# Nanobody variants against a Calditrichota acetyltransferase

The target is [ribosomal protein bS18]-alanine N-acetyltransferase from Calditrichota.

Target sequence: MSDRLTTRYMTVEDLDAVMEIERRVFIDPWSRKSYEFEIIENRYSLPLVLEYAGKIVGYAVVWQVYEEFHIASLAIAPEQQGRGWGKYLLETLLKLADNADYALLEVRPSNTRAIRMYEQFGFTRLGVRKRYYQNGEDALVMRKMLRKL

Starting nanobody, numbered sequentially rather than by an antibody scheme: QWQLVESGGGLVQAGGSLRLSCTASGRILMFRAMGWYRQTAGNEREWVAYIIGGSTNNYADSVKGRFTISRDNAKNTVYLQMNSLKPEDTAVYYCAAENFTITDGVPRLTPESWGQGTPVTVSS

Structure prediction before any mutation:
């Protein structure tokens, strides 16, 4: 048995585990159908899971449209948080984007822990998307420049 | 699930160039890890190049500096540009859709689906 973290493609068979985490981590969780769309239909999507000891402990969805690498979702199971695995997953995602011009994400302004992590990875605060979340909250938009021009 | 079709092979003189294409149907190739392999008679398929995600790529030592893998997502196509061809590049070239894992930052690729192959002959 390996004590290593492994990242791989998300499949429909992962969705029970993904949805269990999603409902615990997010106030406004994506639906199962949204994740099915990302796996099956969305041509720009790379949905990934993070495994430890054969168990799904986190996941991400990224979108890349030419120059933009958009981190659309990133989550670690609550009981696994505080172990540096969010940083590990983020680092892994950014390596996959090495030829995009920039990475982009939205985050709730109240999520100071995630904002601090993103800033440590070189994301800077770009602006605000008004009423971005379903409950009407604004989103902080953050960007990391990846490519030297 | 993916149907992969290679094209662009043929006969070329040493020092020449060819561009191979691998077009997928059904699924998007955008983030799918894709590889090129080649096979001579009586030998196992030899890895040539891969592309992961938008632009992460690597090459076998024997082709570095001469071959370039790229993708055009609008055409659902992966390319292998082969320059400065040598007679030892003569082979049937296959594209593959790869499954991948990343452990401790190291990708490992495993072919999941293959195309039919496109023959390339480099004459001396």
């Amino acid at each position: 048995m390996s004590d290593r973290l492994t990242t791989r493609y998300m499949t429909v068979e992962d969705l029970d585990a993904v949805m269990e985490i999603e409902r615990r981590v997010f106030i406004d969780p994506w639906s199962r159908k949204s994740y099915e769309f990302e796996i099956i239909e969305n041509r720009y999507s790379l949905p990934l899971v993070l495994e430890y000891a054969g168990k799904i402990v986190g996941y991400a969805v990224v979108w890349q449209v030419y120059e933009e690498f958009h981190i659309a979702s990133l989550a670690i199971a609550p009981e696994q948080q505080g172990r540096g695995w969010g940083k590990y997953l983020l680092e892994t995602l950014l390596k996959l984007a090495d030829n995009a011009d920039y990475a982009l994400l939205e985050v709730r302004p109240s999520n100071t822990r995630a904002i601090r992590m993103y800033e440590q990875f070189g994301f800077t605060r770009l602006g605000v998307r008004k009423r971005y979340y379903q409950n009407g909250e604004d989103a902080l938009v953050m960007r990391k420049m990846l490519r030297k021009l | 699930q993916w149907q992969l079709v290679e094209s662009g092979g043929g006969l070329v003189q040493a020092g020449g160039s060819l561009r191979l294409s691998c077009t997928a149907s059904g699924r998007i190739l955008m983030f799918r890890a894709m590889g090129w392999y080649r096979q001579t008679a009586g030998n196992e398929r030899e890895w040539v190049a891969y592309i992961i995600g938008g632009s992460t790529n690597n090459y076998a030592d024997s082709v570095k500096g001469r071959f370039t893998i790229s993708r055009d997502n609008a055409k659902n196509t992966v390319y292998l540009q082969m320059n400065s061809l040598k007679p030892e590049d003569t082979a049937v070239y296959y594209c593959a859709a790869e499954n991948f894992t990343i452990t401790d930052g190291v990708p490992r690729l495993t072919p999941e689906s293959w195309g039919q192959g496109t023959p390339v002959t480099v004459s001396s």

All structures and binding outcomes here are computed predictions, with no experimental measurements behind them.

Variant 1. E98Y, in the binder's CDR3, is less likely to bind, by the model. Glu98 only grazes the target's Tyr9, and with tyrosine in its place there is no reliable pose to explain the loss. The starting design stays.

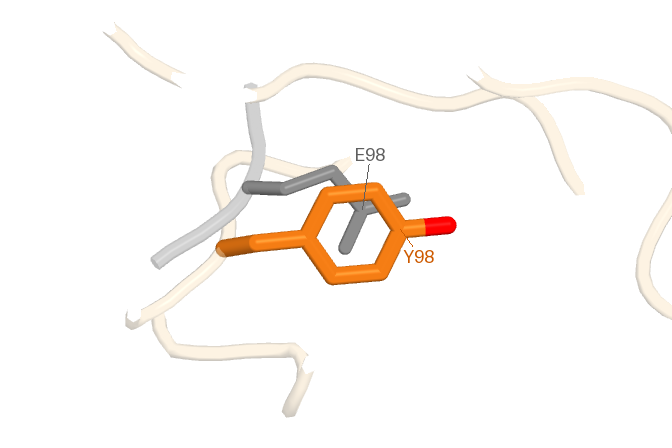
E98Y, with the old side chain gray and the new one orange; target residues, blue in other close-ups, are too distant to appear. In every panel, a dashed line is a polar contact in that particular model; the text goes by what most predictions agree on, which may be fewer bonds.

Variant 2. M30G/F100L raises the predicted likelihood of binding and becomes the best design so far. In CDR1, Met30 rested against the target's Tyr44, whereas glycine just brushes Arg43. In CDR3, leucine takes over phenylalanine's packing on target Tyr9. The binder's Phe31 leaves target Leu46, while framework Asn73 gains a hydrogen bond to the target's Arg43 backbone. Neither mutation can be credited alone.

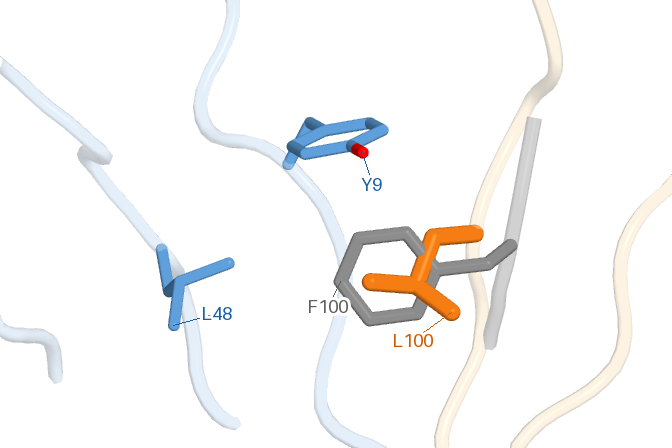
F100L beside the target's Tyr9 and Leu48.

Variant 3. With G30P/G54A, the model finds binding less likely, and the pair is dropped. Pro30 packs against target Arg43, but the binder's Ile28 and Asn73 lose their contacts with that residue. Ala54, in CDR2, skims target Gln64 as glycine did. Proline's rigidity may disturb CDR1, though its effect is not isolated.

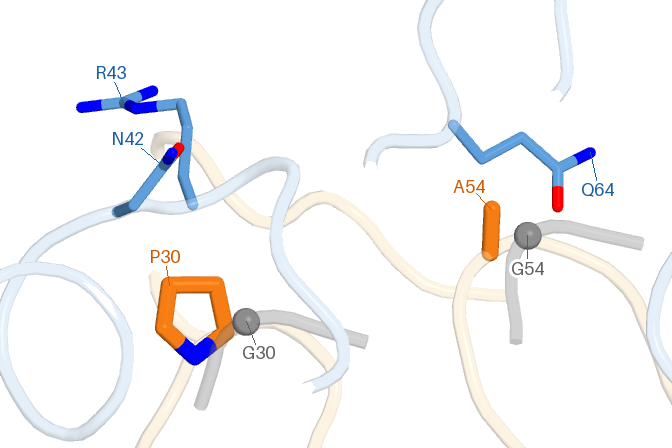
G30P/G54A with target residues Asn42, Arg43 and Gln64.

Variant 4. S55G/E98L leaves the modelled chance of binding about the same and is not kept. CDR2 loses Ser55's packing and backbone hydrogen bond with target Asn99, but neighboring Gly54 picks up such a bond, perhaps compensating. Leu98 remains at the fringe of target Tyr9, and the binder's Phe31 regains target Leu46.

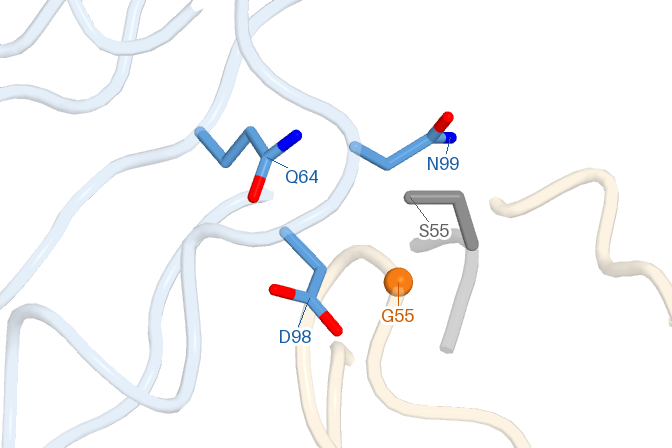
S55G near the target's Gln64, Asp98 and Asn99.

Variant 5. G54S is about as likely to bind as the best design so far, by the model. Like glycine, serine hardly reaches target Gln64, and its hydroxyl adds no hydrogen bond across the interface. Gly54 stays.

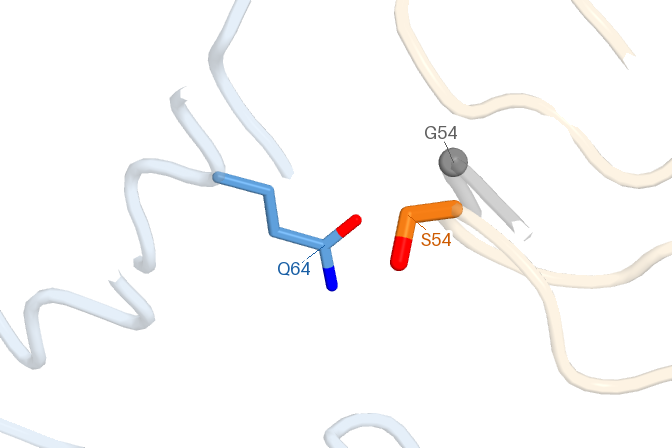
G54S next to the target's Gln64.

Variant 6. N99W, in CDR3, lowers the predicted likelihood of binding. The binder's asparagine only grazed target Tyr9, while tryptophan lies against Arg8, Tyr9 and Thr11. The binder's Ser55, Thr56 and Asn73 gain interactions too. These added contacts do not explain the decline, and the mutation is set aside.

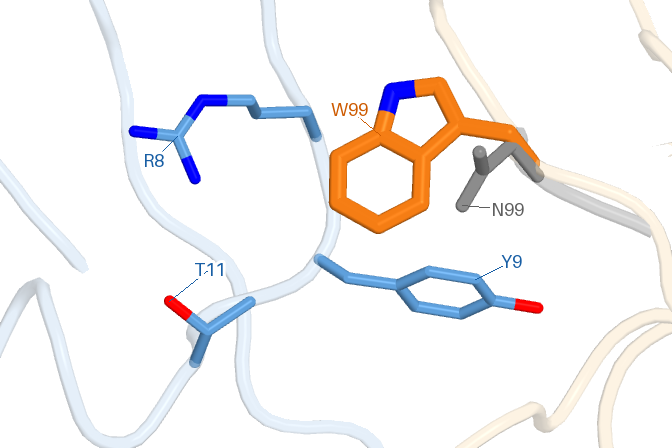
N99W with the target's Arg8, Tyr9 and Thr11.

Variant 7. L100D is far less likely to bind, by the model, and is discarded. Leucine packed against target Tyr9, but the aspartate variant has no dependable pose. A small, charged side chain probably suits this aromatic surface poorly, since burying it means shedding water.

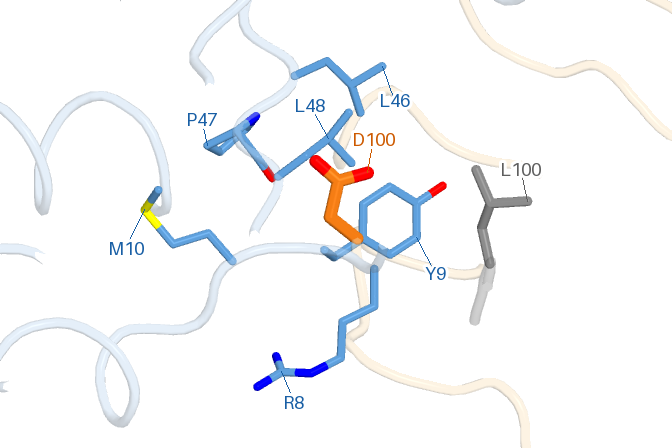
L100D overlaid on the earlier design's pose, with target residues including Tyr9, Leu46 and Leu48.

Variant 8. For I28E/T56D, the prediction is a lower chance of binding. In CDR1, Glu28 keeps isoleucine's packing on target Glu41 and Arg43 and adds a salt bridge to Arg43, which also bonds to the binder's Ala74 backbone. In CDR2, Asp56 loses threonine's light contact with target Leu96 and Asp98. Placing acids near the target's Glu41 and Asp98 may outweigh the gains. Neither mutation is kept.

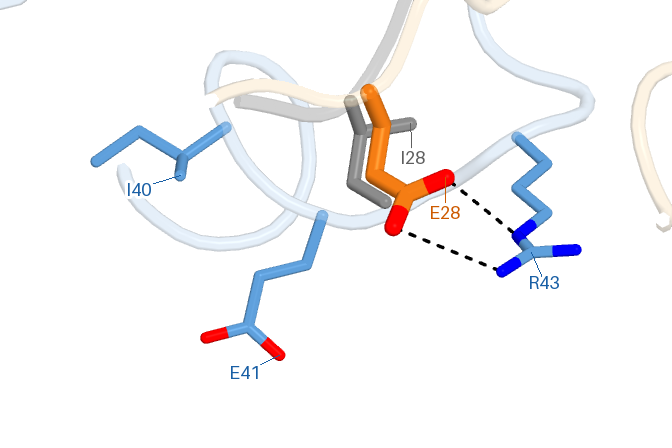
I28E beside the target's Ile40, Glu41 and Arg43.

Variant 9. E98I/G105D makes binding far less likely in the model and is rejected. The original CDR3 residues made only glancing contacts, Glu98 with target Tyr9 and Gly105 with target Tyr88 and Lys95. No trustworthy pose emerges, and the two effects cannot be separated.

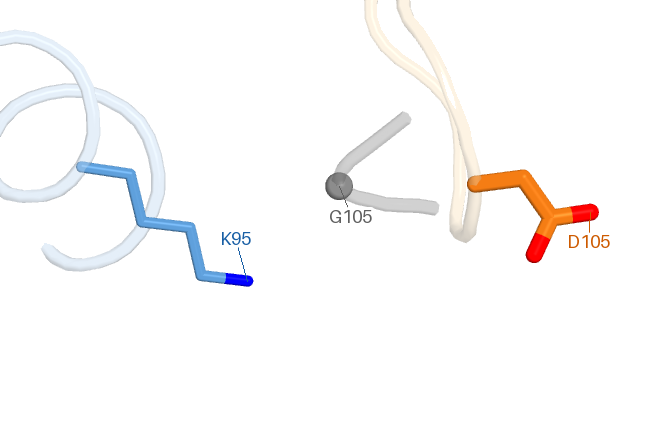
G105D superimposed on the earlier design's pose, near target Lys95.

Variant 10. G54A/D104T sharply cuts the predicted likelihood of binding, so it is not carried forward. In CDR3, Asp104 had a salt bridge with target Arg4 and a backbone hydrogen bond to target Tyr88; the variant cannot be placed with confidence. Losing the charge is a plausible cause, although Ala54, near target Gln64, may contribute.

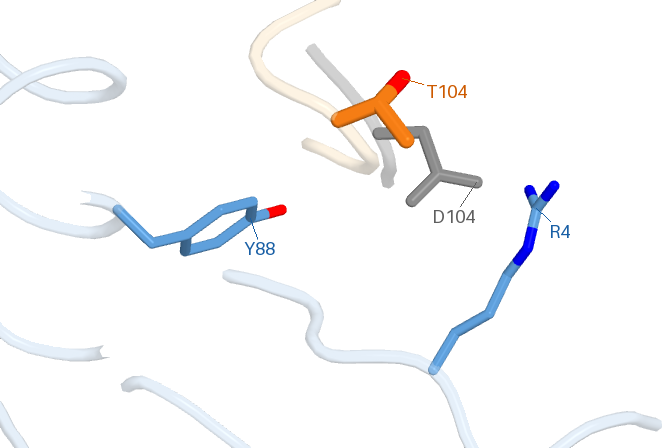
D104T with the target's Arg4 and Tyr88.

Variant 11. F31N, in CDR1, is far more likely to bind, by the model, and becomes the best design so far. Phenylalanine simply leaned on target Tyr44 and Gln64. Asparagine still packs against Tyr44, hydrogen-bonds to the backbones of both, and pairs its own backbone with that of target Ser45. The binder also gains hydrogen bonds from Arg32 to the target's Ile39 backbone, and from Gly54 and Ser55 to target Gln64. The smaller, polar residue seems to let both loops settle against the target.

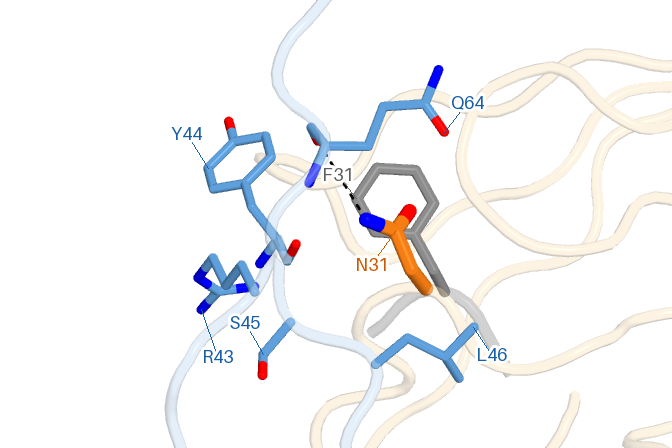
F31N among the target's Arg43, Tyr44, Ser45, Leu46 and Gln64.

Variant 12. The model rates S55Q far less likely to bind, and Ser55 stays. Glutamine keeps the contacts with target Asn99 but trades serine's hydrogen bond with Gln64 for bonds to the target backbone at Tyr66 and Ala100. The binder's Asn31, Arg32 and Gly54 all lose recently gained bonds, suggesting that the longer side chain unsettles that network.

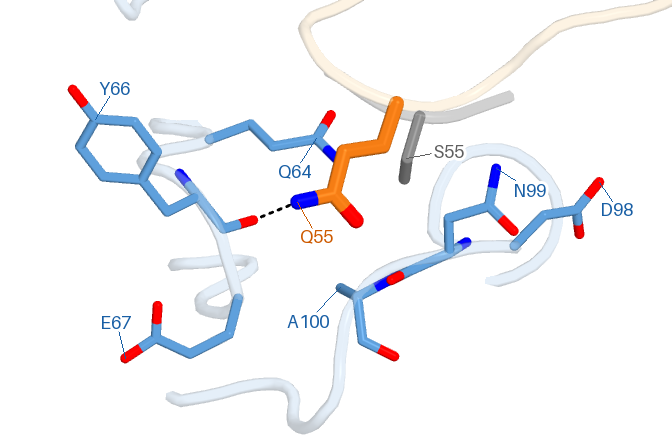
S55Q with target residues including Gln64, Tyr66, Asn99 and Ala100.

Variant 13. T101Q, in CDR3, reduces the computed chance of binding and is dropped. Both side chains rest on target Thr6. The binder's Ile52 gains packing on target Leu96, while its Thr56 loses packing on target Asp98, an exchange that offers no clear explanation.

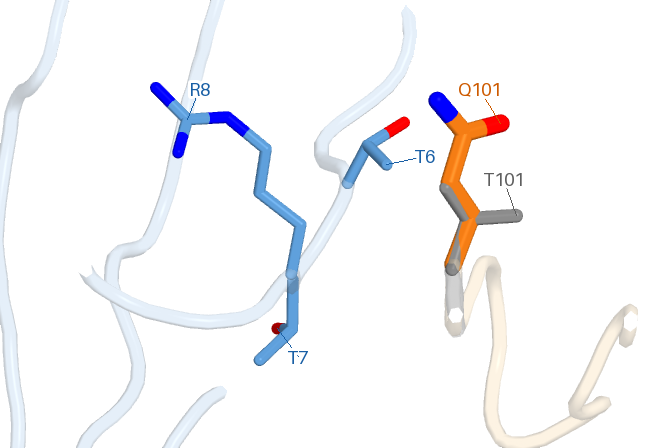
T101Q alongside the target's Thr6, Thr7 and Arg8.

Variant 14. With G105R, binding is predicted to be far less likely, so glycine remains. Gly105 scarcely met target Lys95, and the arginine variant has no reliable pose. Aspartate here also fared badly, albeit in a pair, so the loop may need glycine's size or flexibility more than either charge.

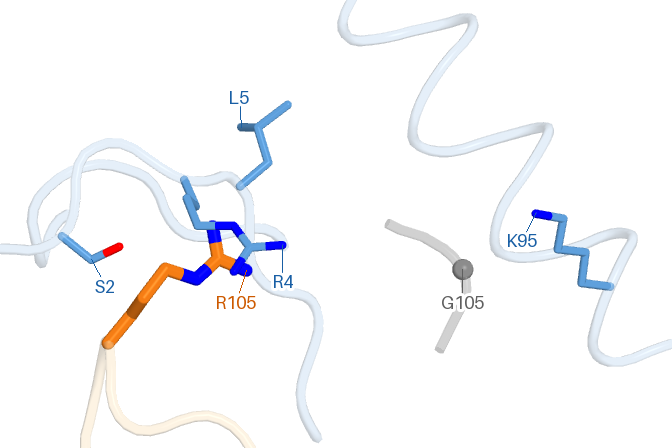
G105R laid over the earlier design's pose, with target Ser2, Arg4, Leu5 and Lys95.

Variant 15. P107I is more likely to bind, by the model, and becomes the best design so far. This CDR3 proline had no lasting target contact. Isoleucine lightly touches target Leu96, and the binder's Ile52 now packs there too, possibly filling out a small hydrophobic patch.

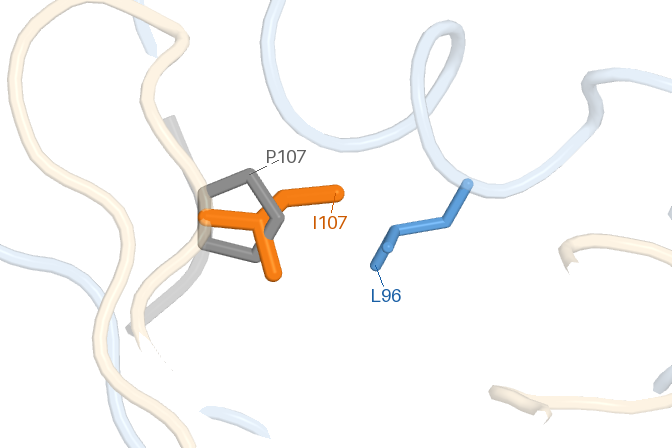
P107I near the target's Leu96.

Variant 16. L100W brings a large fall in the modelled likelihood of binding and is not kept. Tryptophan extends leucine's contact with target Tyr9 to Leu48 and Leu96. However, the binder's Asn31 loses its bonds to target Ser45 and Gln64, and its Ile52 comes off Leu96. The bulky ring probably displaces more useful interactions.

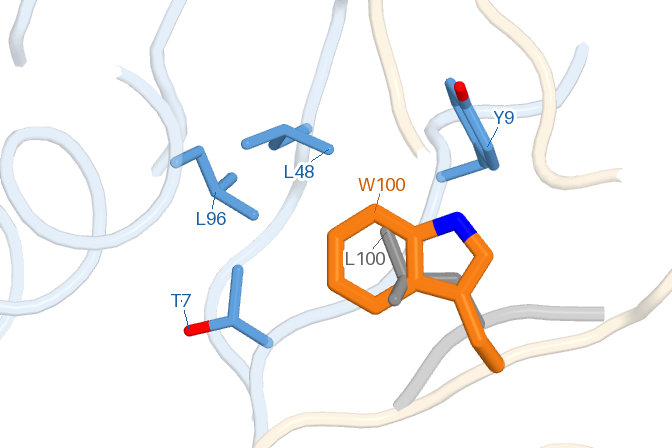
L100W with the target's Thr7, Tyr9, Leu48 and Leu96.

The best design overall is variant 15, carrying M30G/F31N/F100L/P107I. By the model, it is far more likely to bind than the start, and its interface is confidently predicted.

Final sequence: QWQLVESGGGLVQAGGSLRLSCTASGRILGNRAMGWYRQTAGNEREWVAYIIGGSTNNYADSVKGRFTISRDNAKNTVYLQMNSLKPEDTAVYYCAAENLTITDGVIRLTPESWGQGTPVTVSS

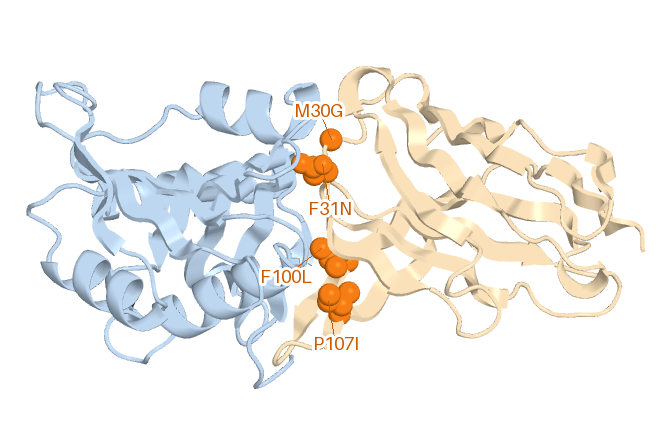
The final complex, with the target pale blue, the binder pale orange and side chains that differ from the start as orange spheres.

Against this target, the predictions favor compact residues that hydrogen-bond around its Tyr44, Ser45 and Gln64. The binder's Asn31 is the clearest case, supported by Gly54 and a short Ser55. Nearby, the binder's Ile28 and Asn73 hold target Arg43, and its Arg32 reaches the target's Ile39 backbone.

In CDR3, they favor a moderately sized hydrophobic residue at position 100 against target Tyr9, Thr101 and Thr103 on target Thr6, and Ile102 pairing backbones with target Thr7. An acidic residue at 104 appears to suit target Arg4, while the binder's Ile52 and Ile107 give target Leu96 nonpolar neighbors.

The predictions argue against aspartate or tryptophan at binder position 100, glutamine at 55 or 101, tyrosine at 98, tryptophan at 99 and a charged replacement for Gly105. Above all, they favor preserving the hydrogen bonds around the binder's Asn31 over adding contacts with larger side chains.